A tryptophan stood out among the mostly polar and aliphatic residues of the largely helical site examined here, on a kinesin light chain from leotiomyceta (the sequence may represent one domain). A 68-residue minibinder was mutated against this site in steps, each made from the current lead and compared with it. Every structure and binding outcome was computed, and none was measured.

Target: METRKEKLGSNHPDTLISIANLASTYRNQGRWEEAEKLEVEVMETSKEKLGSDHPDTLISIANLASTFWNQGRWEEAEKLDMEVMETSKERLGSDHPSTLTSMANLASTYRNQETRKEKLRSDHPDTLISMANLASTYRNQGRWEEAEKLEVEVIETSKEKLGSDHPDTLNSMANLASTYRNQGR

Starting binder: MLEEIKKEIEEALEKGLTQNEFAEALVEIVKKYGSSEEVAKALIEAVAESPQYRGAAFSAFLLAELRQ

In the starting model, the binder's fourth helix supplied most of the interface. Its Arg54 lay against the tryptophan, target Trp69, and formed a salt bridge with target Asp81, while its Phe58 sat among target Leu58, Ile59, Ala62, Val84, Ser98 and Ser102. The second and third helices added flanking contacts.

The first step, Gly55Ser + Leu66Lys in helix 4, increased predicted affinity. Gly55 had scarcely reached the target, whereas serine packed against target Ala62 and hydrogen-bonded to target Asn63. Lys66 exchanged the leucine's contact with target Pro55 for a salt bridge with target Asp56. Either new polar pairing may have offset the loss of a backbone hydrogen bond from binder Arg54, and the variant became the current lead.

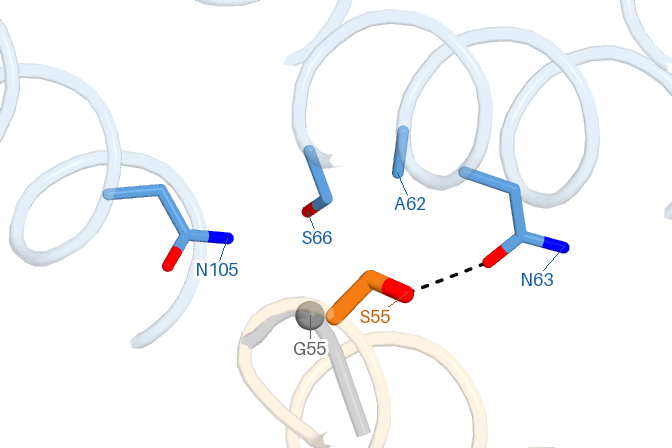
Gly55Ser beside target Ala62, Asn63, Ser66 and Asn105, with the old residue in gray, the new one in orange and target residues in blue. Here and below, any dashes link polar atoms that lie close in one sampled model; the text goes by what most predictions agree on, which may be fewer bonds.

Pro51Phe + Gln52Asp + Leu62Lys was computed to be strongly unfavorable. In the loop before helix 4, the Pro51 backbone had hydrogen-bonded to target Asn70, and Gln52 had made little contact. Leu62, on the helix, had rested on target Pro55, Ile59 and Ser98, a largely nonpolar patch that may not suit a charge. The variant could not be placed reliably, so its contacts were unknown.

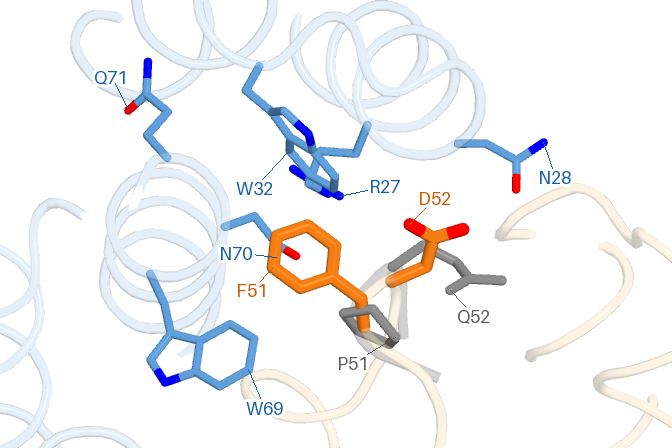
Pro51Phe and Gln52Asp laid onto the earlier design's pose, near target Arg27, Asn28, Trp32, Trp69 and Asn70.

With Glu37Tyr + Phe58Ile + Phe61Leu, predicted affinity decreased. Tyr37 in helix 3 kept the contact with target Leu100 and removed a like charge near target Asp95, and Leu61 in helix 4 retained the phenylalanine's partners. Ile58, however, touched only target Ser98 and Thr101, suggesting that it could not fill the pocket the ring had occupied.

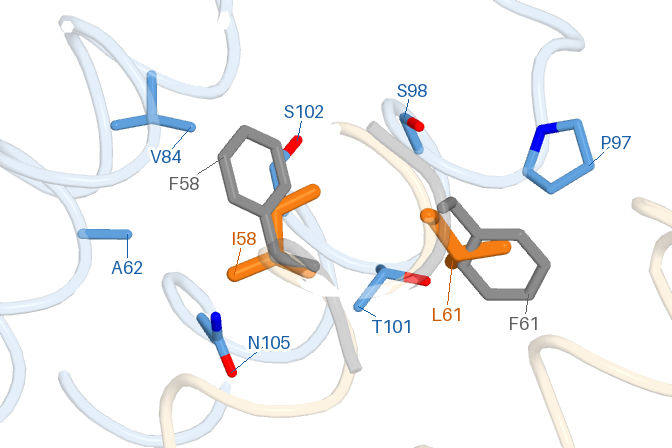
Phe58Ile and Phe61Leu with target Ala62, Val84, Pro97, Ser98, Thr101 and Ser102.

Ala57His + Phe58Asn, at adjacent positions in helix 4, sharply decreased predicted affinity and left no dependable model of the complex. Ala57 had packed against target Thr101. A small polar amide was probably a poor replacement for the ring in the Phe58 pocket, although the histidine may also have contributed.

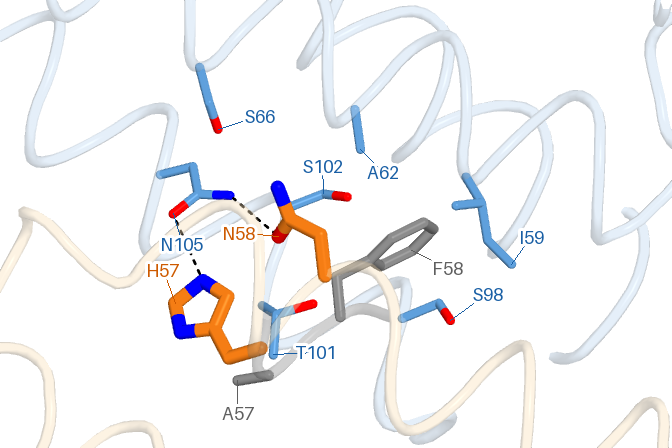
Phe58Asn and Ala57His near target Ile59, Ala62, Ser98, Thr101, Ser102 and Asn105.

Thr18Leu + Gln19Tyr + Pro51Asn was computed to be highly unfavorable. Loop position 18 stayed marginal, and Asn51 kept the backbone bond to target Asn70 while adding contact with target Trp69. In helix 2, Tyr19 made a backbone bond to target Asn28 but lost the glutamine's hydrogen bonds to target Ser24, Arg27 and Asn63. Binder Asn20 also lost contacts with target Ser24, so a weakened polar network was a plausible cause.

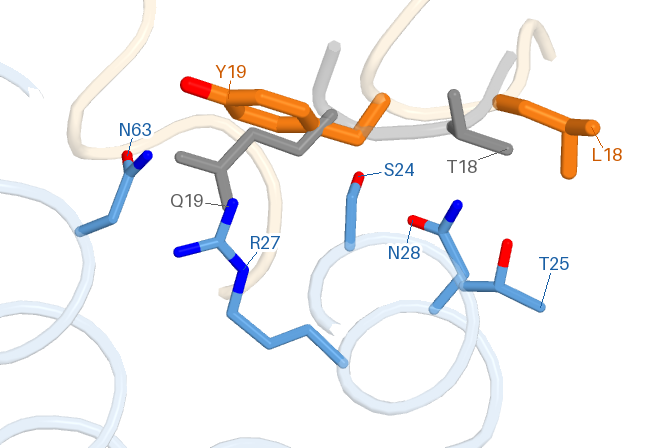
Gln19Tyr and Thr18Leu facing target Ser24, Thr25, Arg27, Asn28 and Asn63.

Predicted affinity fell steeply after Ala40Asn + Arg54Gln, and the binder's position became uncertain. Ala40 in helix 3 had fitted against target Pro97 and Leu100. Arg54 had combined its salt bridge with packing on target Trp69 and hydrogen bonds to target Ser66, Asn105, Ser108 and Thr109. Glutamine, shorter and neutral, was unlikely to reproduce that network.

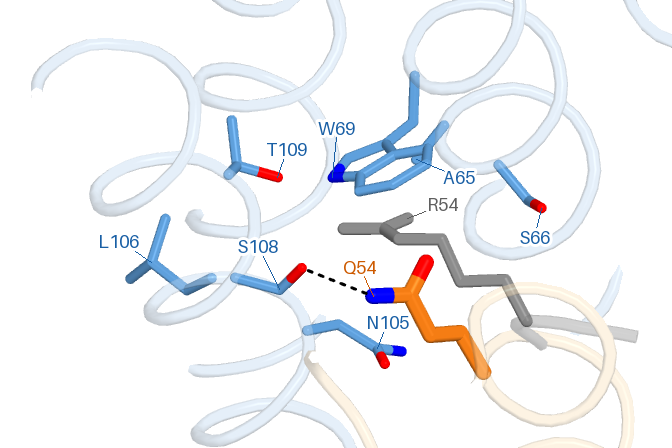
Arg54Gln among target Ser66, Trp69, Asn105, Ser108 and Thr109.

Leu17Glu + Arg54Asn was computed to be very unfavorable, with no credible bound arrangement. Leu17, in the loop before helix 2, had only grazed target Asn28. The loss of the arginine's reach and its charge pairing with target Asp81 was therefore the likelier explanation, though it was not tested alone.

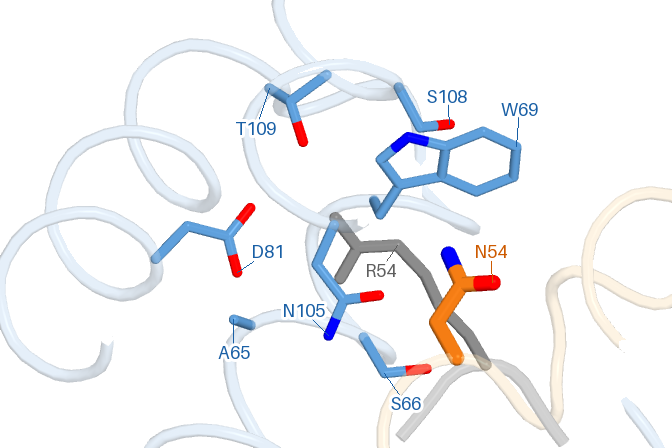
Arg54Asn with target Ser66, Trp69, Asp81, Asn105 and Thr109.

Glu37Gly + Phe61Val left predicted affinity essentially unchanged, and the current lead was retained. Glycine gave up the contact with target Leu100 but removed the negative charge near target Asp95. Valine kept target Pro97, trading target Ser98 and Thr101 for His96. Either the effects offset each other or neither original side chain contributed much.

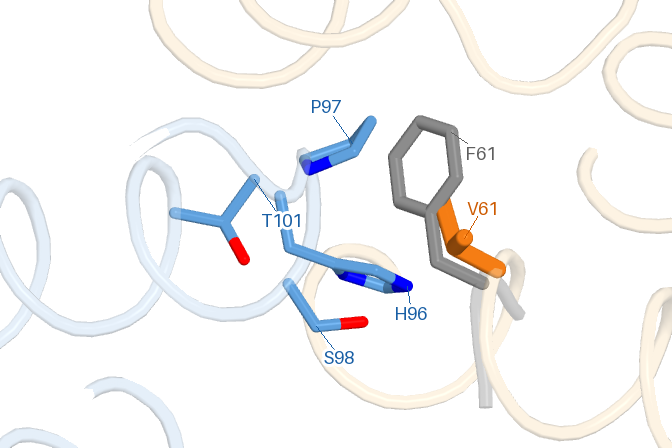
Phe61Val beside target His96, Pro97, Ser98 and Thr101.

A large decrease in predicted affinity followed Pro51Leu + Leu62Lys, for which no trustworthy pose emerged. Lysine again replaced the leucine that covered target Pro55 and Ile59, possibly at the cost of burying a charge. Both Lys62 variants also lacked the proline that may have stiffened the loop near target Asn70, so the two causes could not be separated.

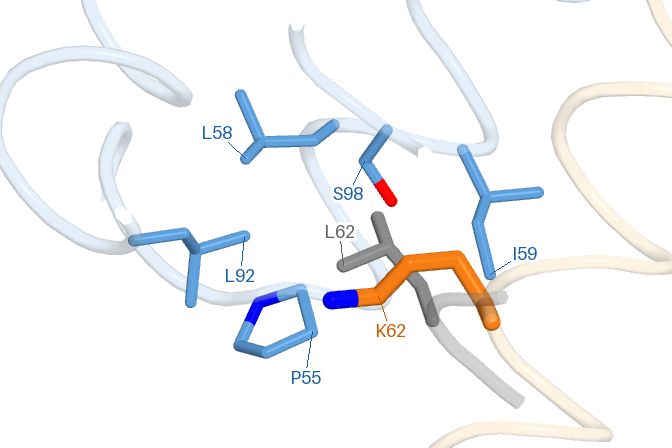
Leu62Lys near target Pro55, Leu58, Ile59, Leu92 and Ser98.

Ser36Asn + Ala46Val was computed to be favorable and was carried forward. Position 36, in the loop before helix 3, only brushed target Pro97 before and after, and position 46 within that helix made no steady target contact. Elsewhere, binder Thr18 and Gln19 engaged target Asn28, while Gln19 and Asn20 lost backbone bonds to target Ser24. The mutated residues' own contacts did not explain the gain.

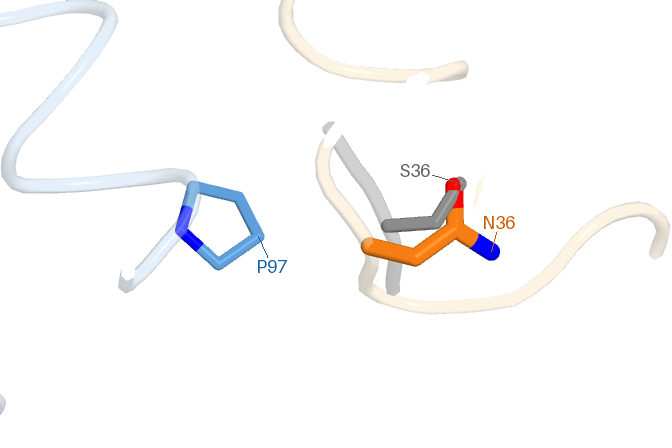
Ser36Asn next to target Pro97.

Predicted affinity increased with Thr18Ser + Gln19Glu + Ala57Met, which became the current lead. Ser18 largely withdrew from target Asn28, while Glu19 kept the backbone bond to that residue and added a salt bridge with target Arg27. Met57 packed against target Thr101, which the alanine had by then scarcely touched. Charge complementarity and fuller packing could both have helped.

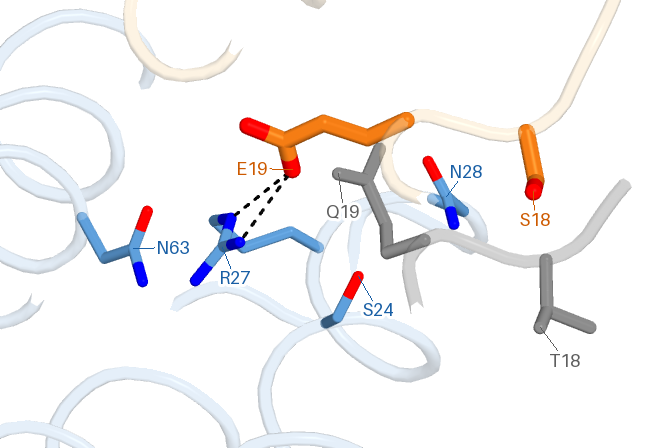
Gln19Glu and Thr18Ser with target Ser24, Arg27, Asn28 and Asn63.

Pro51Tyr + Ser59Ile was computed to be unfavorable. Tyr51 lay on target Trp69 as the proline had, and the new isoleucine in helix 4 still met target Ile59. Binder Phe58 and Leu63, however, lost contact with target Ile59, and binder Leu62 with target Pro55. The added bulk may have kept the helix from seating closely.

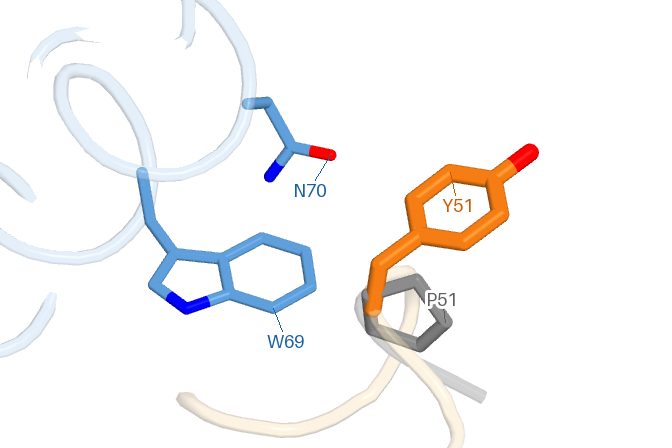
Pro51Tyr beside target Trp69 and Asn70.

Glu19Val + Pro51Lys + Arg54Gln greatly decreased predicted affinity. The mutations removed the charged partners of target Arg27 and Asp81 and replaced the proline that had rested on target Trp69. The variant had no well-defined placement, as with the earlier Arg54 replacements, but the individual contributions were unresolved.

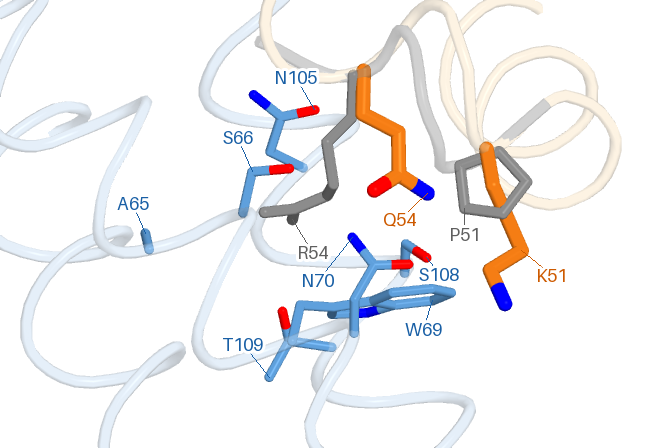
Arg54Gln and Pro51Lys near target Ser66, Trp69, Asn70, Asn105 and Thr109.

Asn36Gly + Glu37Tyr + Met57Phe was computed to be markedly unfavorable. Position 36 remained peripheral, and Tyr37 kept contact with target Asp95 and Leu100 without the like charge. Phe57 exchanged the methionine's packing on target Thr101 for a backbone hydrogen bond, while binder Ile44, Leu62 and Leu63 each lost packing. A rigid ring may have fitted less well than flexible methionine, but the contacts only partly accounted for so large a decline.

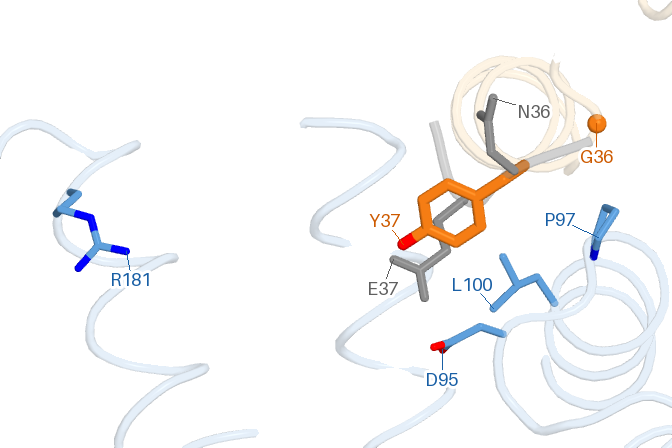
Glu37Tyr and Asn36Gly with target Asp95, Pro97, Leu100 and Arg181.

For Glu19Lys + Ala40Gln + Ser55Ala, predicted affinity decreased substantially and the binder shifted on the target. Lys19 lost the salt bridge with target Arg27, which it would be expected to repel, and Ala55 lacked the hydroxyl that had bonded to target Asn63. Gln40 still touched target Pro97 and Leu100, though its greater length may have contributed to the displacement.

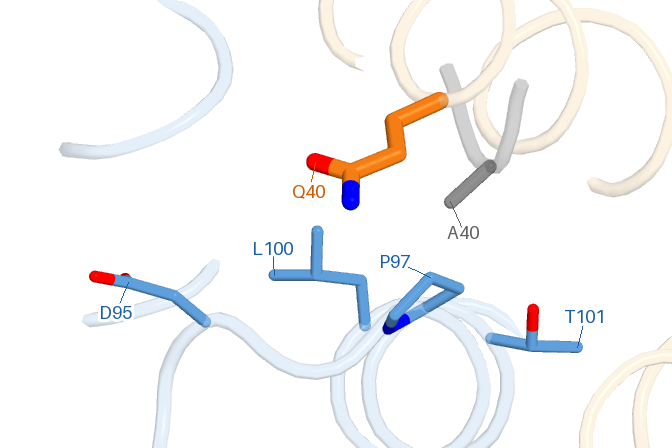
Ala40Gln beside target Asp95, Pro97, Leu100 and Thr101.

Ala40Arg + Phe58Met was computed to be strongly unfavorable and moved the binder. Arg40 kept target Leu100 but lost Pro97. Met58 stayed near target Ala62, Ser98 and Ser102 but no longer reached target Leu58, Ile59 or Val84, and the salt bridge from binder Glu19 broke. Crowding at position 40 and an underfilled pocket were both possible causes.

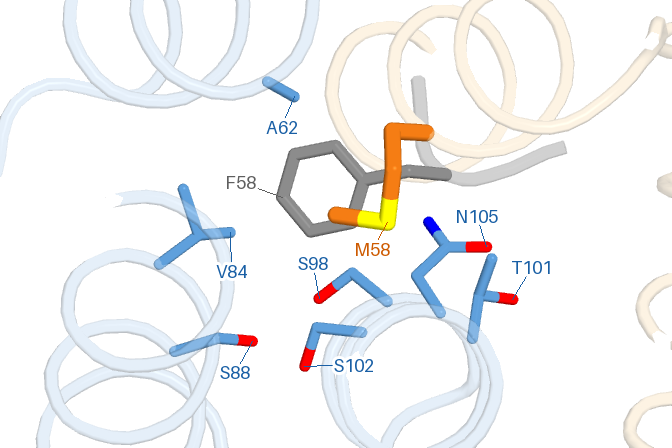
Phe58Met among target Ala62, Val84, Ser98, Thr101 and Ser102.

Predicted affinity dropped considerably with Glu19Asn + Leu63Ile. The shorter, neutral Asn19 lost both the salt bridge with target Arg27 and the backbone bond to target Asn28. In helix 4, Ile63 barely reached target Ile59, on which the leucine had packed. A new hydrogen bond from binder Ser55 to target Arg27 apparently did not compensate.

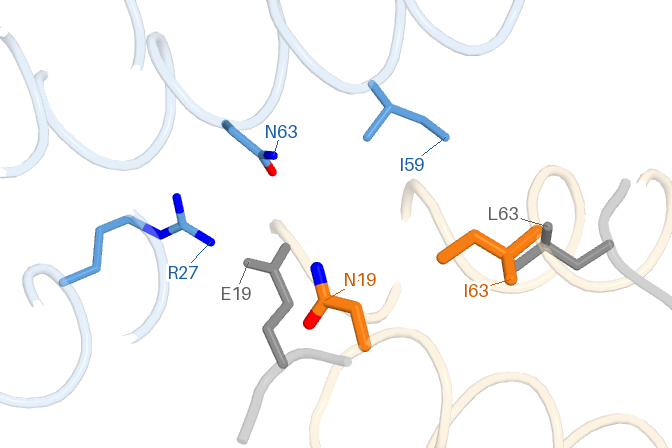
Glu19Asn and Leu63Ile near target Arg27, Ile59 and Asn63, with the old binder laid onto the new pose.

Glu37Trp + Phe58Leu + Phe61Thr was computed to be highly unfavorable. Trp37 packed on target Leu100 and Lys161, and Thr61 kept target Pro97 while hydrogen-bonding to target Ser98. Leu58 retained only target Val84 and Ser98. Since positions 37 and 61 had earlier tolerated a joint change, the smaller side chain in the pocket was the most likely cause.

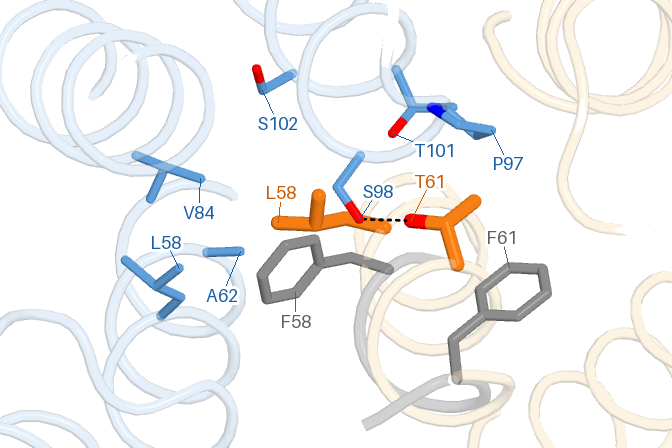
Phe58Leu and Phe61Thr with target Leu58, Ala62, Val84, Pro97, Ser98 and Ser102.

The best design overall carried Thr18Ser + Gln19Glu + Ser36Asn + Ala46Val + Gly55Ser + Ala57Met + Leu66Lys. Its predicted affinity was far higher than that of the starting binder, and its interface was modelled with confidence.

Final binder: MLEEIKKEIEEALEKGLSENEFAEALVEIVKKYGSNEEVAKALIEVVAESPQYRSAMFSAFLLAEKRQ

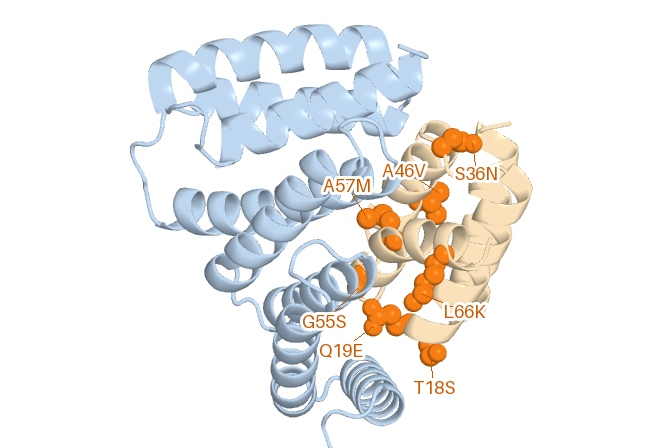
The final complex, with the target in pale blue, the binder in pale orange and the side chains that differ from the start as orange spheres.

Because mutations were always combined, the preferences at single positions remained inferences. The predictions most consistently favored two anchors on binder helix 4: a long, positive arginine at 54, reaching past target Trp69 to Asp81, and a phenylalanine at 58, filling the pocket around target Ala62 and Val84. Around them, they favored leucines at 62 and 63 over target Ile59, a flexible methionine at 57 against target Thr101, a small alanine at 40 and the loop proline at 51. The favored polar partners were Glu19 for target Arg27, Ser55 for target Asn63 and Lys66 for target Asp56.

Positions 37 and 61 accepted small residues together, and relieving the like charge at 37 brought no evident predicted gain. The designs computed to be unfavorable pointed to what to avoid: shortening or neutralizing Arg54, replacing the Phe58 ring with an aliphatic or polar side chain, substituting Pro51, enlarging position 40, and placing lysine at 19 or 62.